Tuning a nanobody against PTS sugar transporter subunit IIA

The target, PTS sugar transporter subunit IIA from Bacillaceae: MMKRKKAQVCIHSPISGEIIPLDSVPDPVFSRKVFGEGLAIIPVNGDIYAPITGTVLQISEAKHSIAIMTEEGLEVLLQLGLETEELNGEGFHILVKPGEKIHARDHIGIFNLSILEERGKEIISVLVFPNLEDKDGEIMVKGFGEVRAGLEIASINYDNK

The starting nanobody, numbered sequentially along its chain: QVQLVESGGGLVQAGGSLRLSCAASGFTSDPYAMYWYRQAPGKEREWVAAIYVVLDVTRYADSVKGRFTISRDNAKNTVYLQMNSLKPEDTAVYYCNVRVLESRAGLQFYWGQGTQVTVSA

Modelled complex:
Amino acid sequence: MMKRKKAQVCIHSPISGEIIPLDSVPDPVFSRKVFGEGLAIIPVNGDIYAPITGTVLQISEAKHSIAIMTEEGLEVLLQLGLETEELNGEGFHILVKPGEKIHARDHIGIFNLSILEERGKEIISVLVFPNLEDKDGEIMVKGFGEVRAGLEIASINYDNK
Amino acid sequence: QVQLVESGGGLVQAGGSLRLSCAASGFTSDPYAMYWYRQAPGKEREWVAAIYVVLDVTRYADSVKGRFTISRDNAKNTVYLQMNSLKPEDTAVYYCNVRVLESRAGLQFYWGQGTQVTVSA
Repeated sequence: MMKRKKAQVCIHSPISGEIIPLDSVPDPVFSRKVFGEGLAIIPVNGDIYAPITGTVLQISEAKHSIAIMTEEGLEVLLQLGLETEELNGEGFHILVKPGEKIHARDHIGIFNLSILEERGKEIISVLVFPNLEDKDGEIMVKGFGEVRAGLEIASINYDNK
Repeated sequence: QVQLVESGGGLVQAGGSLRLSCAASGFTSDPYAMYWYRQAPGKEREWVAAIYVVLDVTRYADSVKGRFTISRDNAKNTVYLQMNSLKPEDTAVYYCNVRVLESRAGLQFYWGQGTQVTVSA
């Protein structure tokens, strides 16, 4: 009998705000799930918390995207706002660095919603799981609507490959 | 312009070995991960192996563990797949995939055009 390892992981909201389906995001790259399944958040403030326990893989030079990997190999991408790379890091303050181990609900940064709005940028942020399909995984959303950062908003079940 | 060029595919007898290479160029930011995928005739593309640059960690699909080794050249954006103890079931087109958080575009996935591996009985 082949031994299959199943894993379940809880996803915590990285940002206080409104959880909406990814297909409602006004960006076809995300709404058509080019980078995989996920959720979107309409933020009420700019404090950013780790959605999951893992290690930071990369932070974009413009400070608008963070990639994380869990110990079991699940990749997690958080993108702050849409088309925000043009800000060149203005309004973003990320408190973690590549290689750093972080725990779910740790405070990992801040982004300034007023600056994004002043520059005409969409503040909707996205949380996606780019290798979930490779793991035969699925996301189970607990509900849409208003949440505080750190609330469990979803769980992911997958093969641990 | 980003380019991924795979090489090293070919025909080999079962039990044999091949080494695939993927030369990556044109990046403005270093990739965080480099991958091999494969697609056999009539089947969906499947993940084979990954190497995570910052963590220096490798991961493998169960079907290839112990037989395949992913590695990279630290001085170049080149990733390798050493394939040993090849089986007819390993017959597929093998694709290189690179993931990067680019400073202007955010998350980007880049794919090579693939290299054929055929394992005969």

Structures and effects on binding are all computational judgments of a modelled interface, not measurements.

Problem: What does V54G+L107T, in CDR2 and CDR3, do to the starting design?

Solution: The pair is predicted to be neutral, so the start remains the running best. Glycine gives up valine's contact with target P98, and threonine loses leucine's hold on target F35 and L77. Binder Q108 now meets F35, which may compensate.

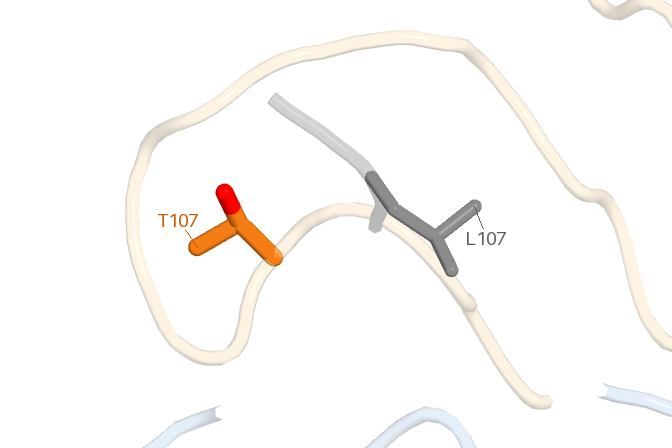
L107T, with the old binder laid onto the new pose, in the close-up colours of gray for old side chains, orange for new and blue for target residues, none of which is near enough to draw here. Here and below, any dashes link polar atoms that lie close in one sampled model; only those that persist from model to model count as bonds in the text.

Problem: How does Y52G in CDR2 fare?

Solution: It comes out far behind in the prediction. The tyrosine lies against target L57, M69 and E75 and hydrogen-bonds to E75. Glycine can supply neither ring nor hydroxyl, which probably explains why this candidate finds no reliable binding orientation.

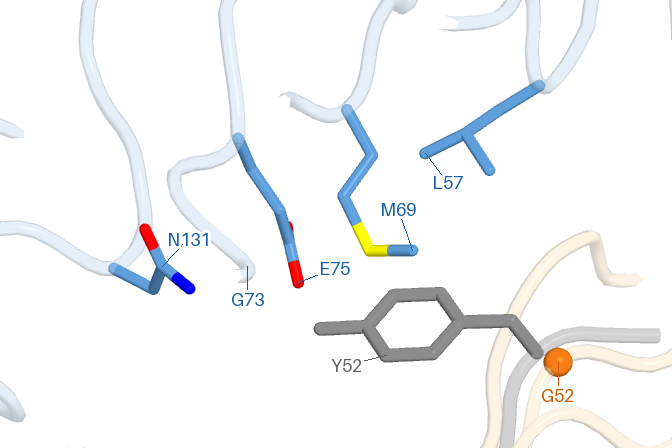
Y52G laid onto the earlier design's pose, near target L57, M69 and E75.

Problem: What happens with S103Y+F109Y, both in CDR3?

Solution: The combination is predicted to be strongly deleterious. Y103 keeps serine's contact with target E61, reaches A62 and hydrogen-bonds to N88. Y109 stays against target F35 but trades packing on P130 for a hydrogen bond to its backbone. New hydrogen bonds need not help, and these contacts don't reveal which mutation is costly.

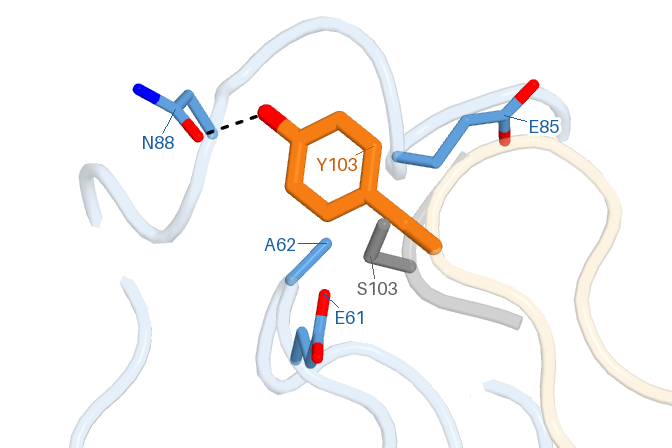
S103Y beside target E61, A62, E85 and N88.

Problem: What about Y32P+G106N, in CDR1 and CDR3?

Solution: This candidate falls far behind in the prediction. Tyrosine covers target L57, Q58 and A67, whereas proline reaches only Q58. Asparagine finds no lasting partner where glycine grazed target H64 and S65. Binder D30 and L101 also lose their backbone hydrogen bonds to Q58. Either mutation could be distorting a loop.

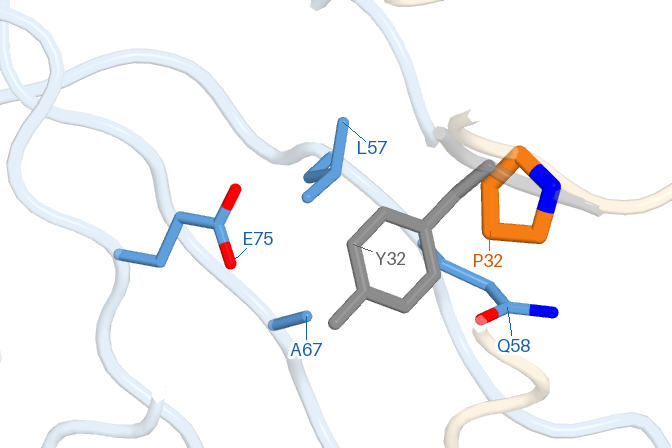
Y32P with target L57, Q58, A67 and E75.

Problem: How does D30S in CDR1 compare with the running best?

Solution: It comes out level in the prediction and is not kept. Serine makes the same backbone hydrogen bond to target Q58 as aspartate, so the side chain seems to matter little.

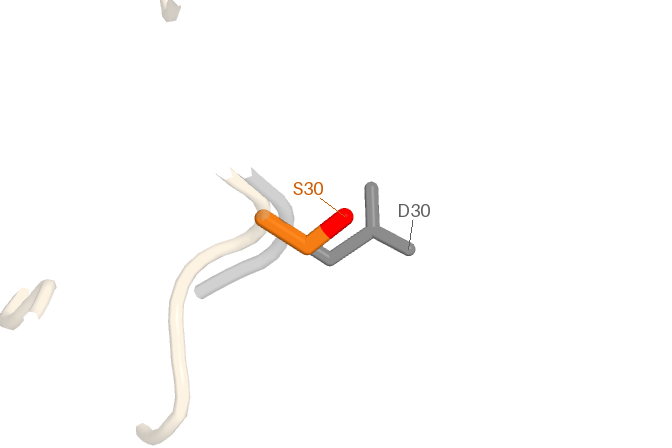
D30S, with no target residue near enough to draw.

Problem: What is the effect of R59Y+L101I, in CDR2 and CDR3?

Solution: The predicted effect is severely deleterious, and the model cannot place the binder with confidence. Arginine had hydrogen-bonded to the backbone of target E72 and K161. Leucine had nestled among target Q58, I59, S60, S65, I66, A67 and L77. Isoleucine branches closer to the backbone and may fit poorly, but the lost arginine could equally be responsible.

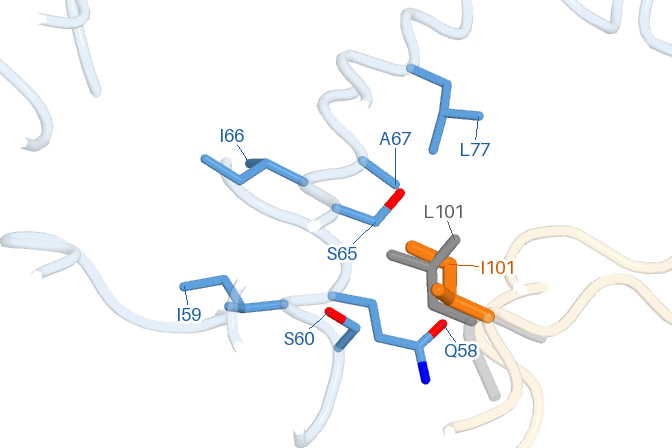
L101I among target Q58, I59, S60, S65, I66, A67 and L77.

Problem: How does Y35K in CDR1 turn out?

Solution: It is predicted to be beneficial and becomes the running best. Tyrosine's hydrogen bond to target E75 gives way to a salt bridge, and a positive charge plausibly suits this acidic spot better. Binder R99 also gains a hydrogen bond to the backbone of target P130, though that appeared with the neutral D30S too.

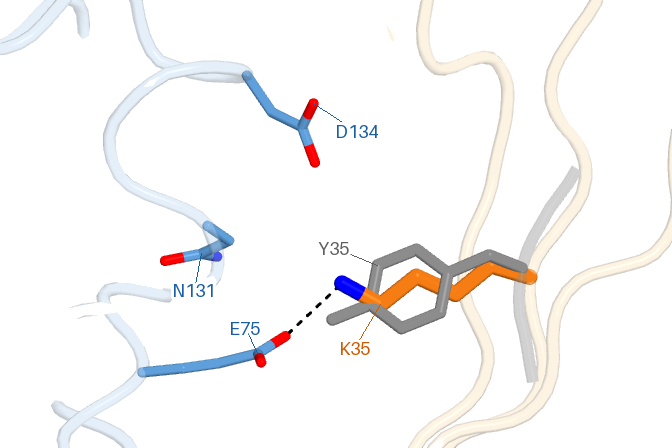
Y35K near target E75, N131 and D134.

Problem: With K35 in place, what does L107R in CDR3 do?

Solution: It lands far behind in the prediction. Leucine rests on target F35, L77 and P130, while arginine makes no stable contact and the binder shifts. Threonine also lost contact here in a neutral pair, so the likelier trouble is a long, charged side chain at a hydrophobic patch.

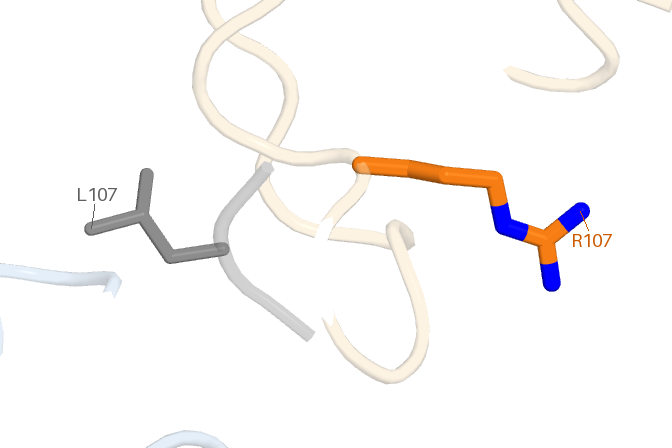
L107R, with the old binder laid onto the new pose and no target residue near enough to draw.

Problem: What comes of V100T in CDR3?

Solution: It comes out ahead in the prediction and is carried forward. Valine only brushes target Q58, and the similarly shaped, more polar threonine only brushes target F35, so direct contacts don't explain the gain. The surroundings adjust: binder Y32 now meets target E75 and binder V54 meets Q58, while binder D30 loses its bond to Q58.

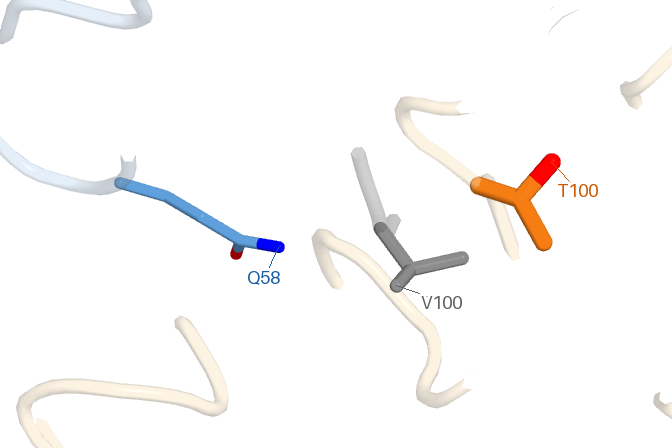
V100T beside target Q58.

Problem: How does V54I+V57T, both in CDR2, perform?

Solution: The pair is predicted to be beneficial and joins the running best. The larger isoleucine keeps target P98 and swaps Q58 for L57, plausibly a better hydrophobic match. Threonine, like valine, hardly reaches target M69. Binder D30 regains its bond to Q58, and binder R59 adds one to the backbone of target E71. Neither mutation can be credited alone.

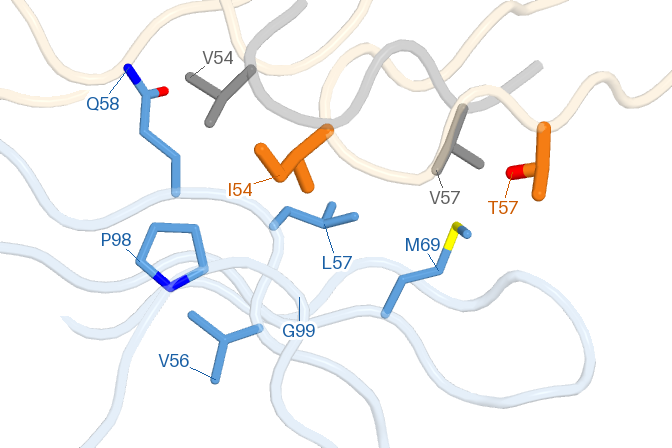
V54I+V57T near target L57, Q58, M69 and P98.

Problem: Where does R104Y in CDR3 leave the design?

Solution: The prediction puts it about even, and the running best stands. Arginine leans on target E85, whereas tyrosine has no consistent partner, suggesting that this contact contributes little.

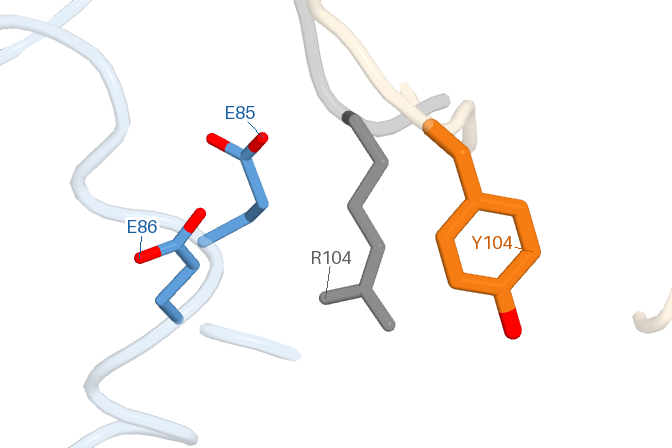
R104Y near target E85 and E86.

Problem: What follows from Y52H+G106D, in CDR2 and CDR3?

Solution: It is predicted to be strongly deleterious. Histidine preserves tyrosine's contacts with target L57, M69 and E75, including the hydrogen bond. Aspartate engages nothing steadily where glycine skimmed target H64 and Q79, and binder L107 loses target L77. Both candidates replacing G106 fare badly, hinting that the loop needs glycine's flexibility, but each carries another mutation.

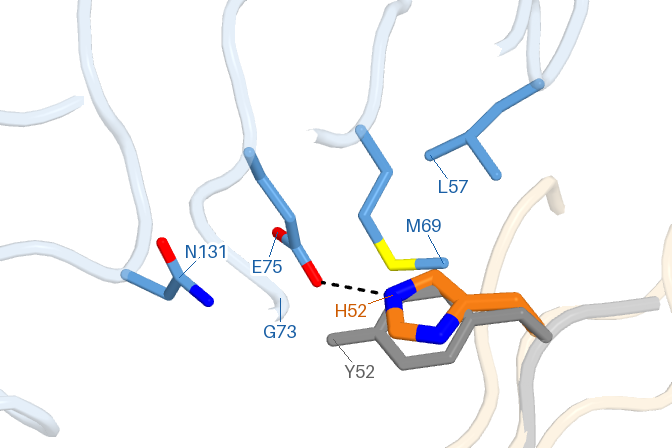
Y52H with target L57, M69 and E75.

Problem: How does L101F in CDR3 compare?

Solution: It comes out behind in the prediction. Phenylalanine still touches target Q58, S65 and L77 but loses I59, S60, I66, A67 and the backbone hydrogen bond to Q58. The rigid ring is probably too bulky to settle where leucine does.

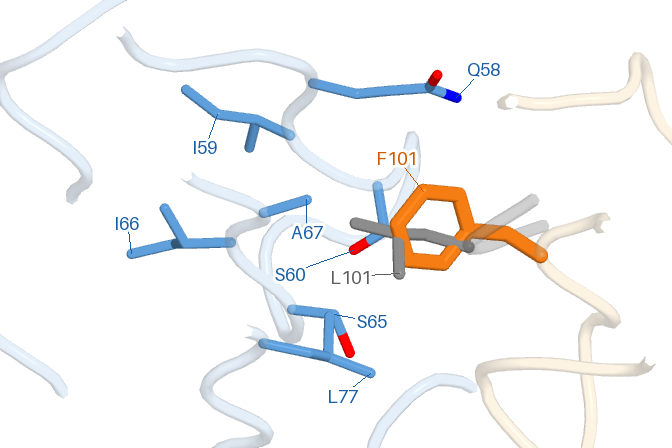
L101F among target Q58, I59, S60, S65, I66, A67 and L77.

Problem: What does L55P+T100V, in CDR2 and CDR3, bring?

Solution: This candidate is predicted to be deleterious. Proline keeps leucine's contact with target T55 but loses target L57, as does neighbouring binder I54. Position 100 only grazes target Q58 either way, yet T100V undoes an earlier gain, so proline cannot take sole blame.

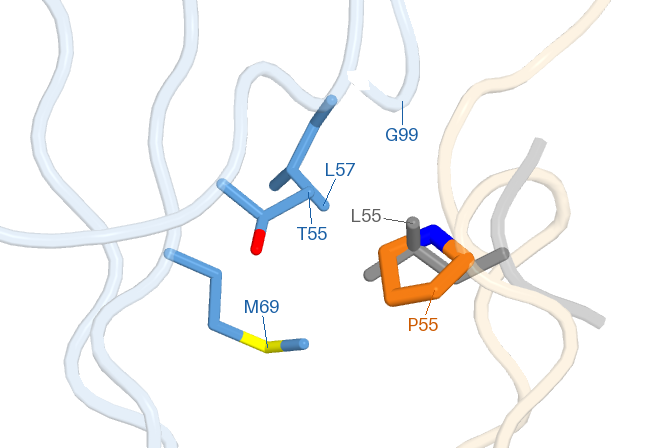
L55P near target T55, L57, M69 and G99.

Problem: How does R104K in CDR3 fare?

Solution: It is predicted to be neutral and is not kept. Lysine retains the charge but scarcely reaches target E85, which arginine touched. As with tyrosine, loosening this contact seems to cost little.

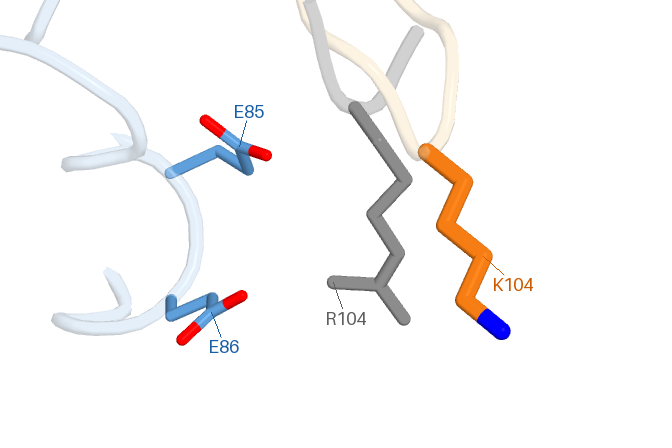
R104K near target E85 and E86.

The best design overall carries Y35K+V54I+V57T+V100T and comes out far ahead of the start in the prediction, with a confidently modelled interface: QVQLVESGGGLVQAGGSLRLSCAASGFTSDPYAMKWYRQAPGKEREWVAAIYVILDTTRYADSVKGRFTISRDNAKNTVYLQMNSLKPEDTAVYYCNVRTLESRAGLQFYWGQGTQVTVSA

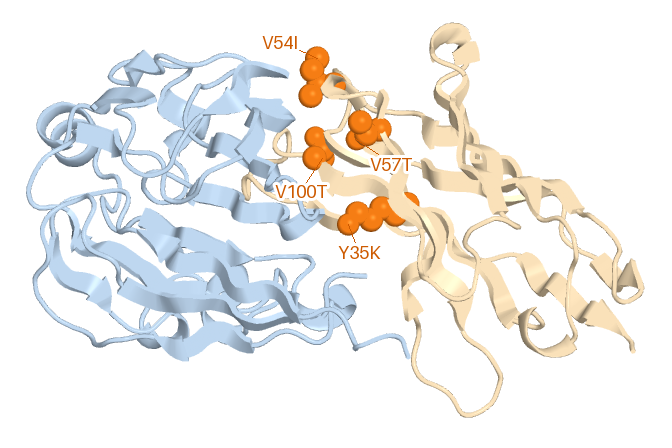
The final complex, with the target pale blue, the binder pale orange and side chains that differ from the start as orange spheres.

Against this target, the predictions favor positive charge and hydrogen-bond donors around E75. Binder K35 and R99 form salt bridges with it, while binder Y32 and Y52 donate hydrogen bonds and lay their rings on target L57. They also favor leucine at binder 101, fitted among target Q58 to S60, S65 to A67 and L77, and threonine over valine at binder 100, for reasons the contacts leave open.

Around that core, the favored design places hydrophobic I54 and L55 on target L57, and L107 and F109 on target F35 and P130. Binder R59 bonds to the backbone of target E71 and E72, although its contribution is never isolated. Binder positions 30 and 104 tolerate the substitutions tried.

The clearest things to avoid, by these predictions, are glycine at binder 52, phenylalanine at 101 and arginine at 107. Proline at 32 or 55, replacements for G106, and the pairs S103Y+F109Y and R59Y+L101I also call for caution, though the evidence there comes only from combined mutations.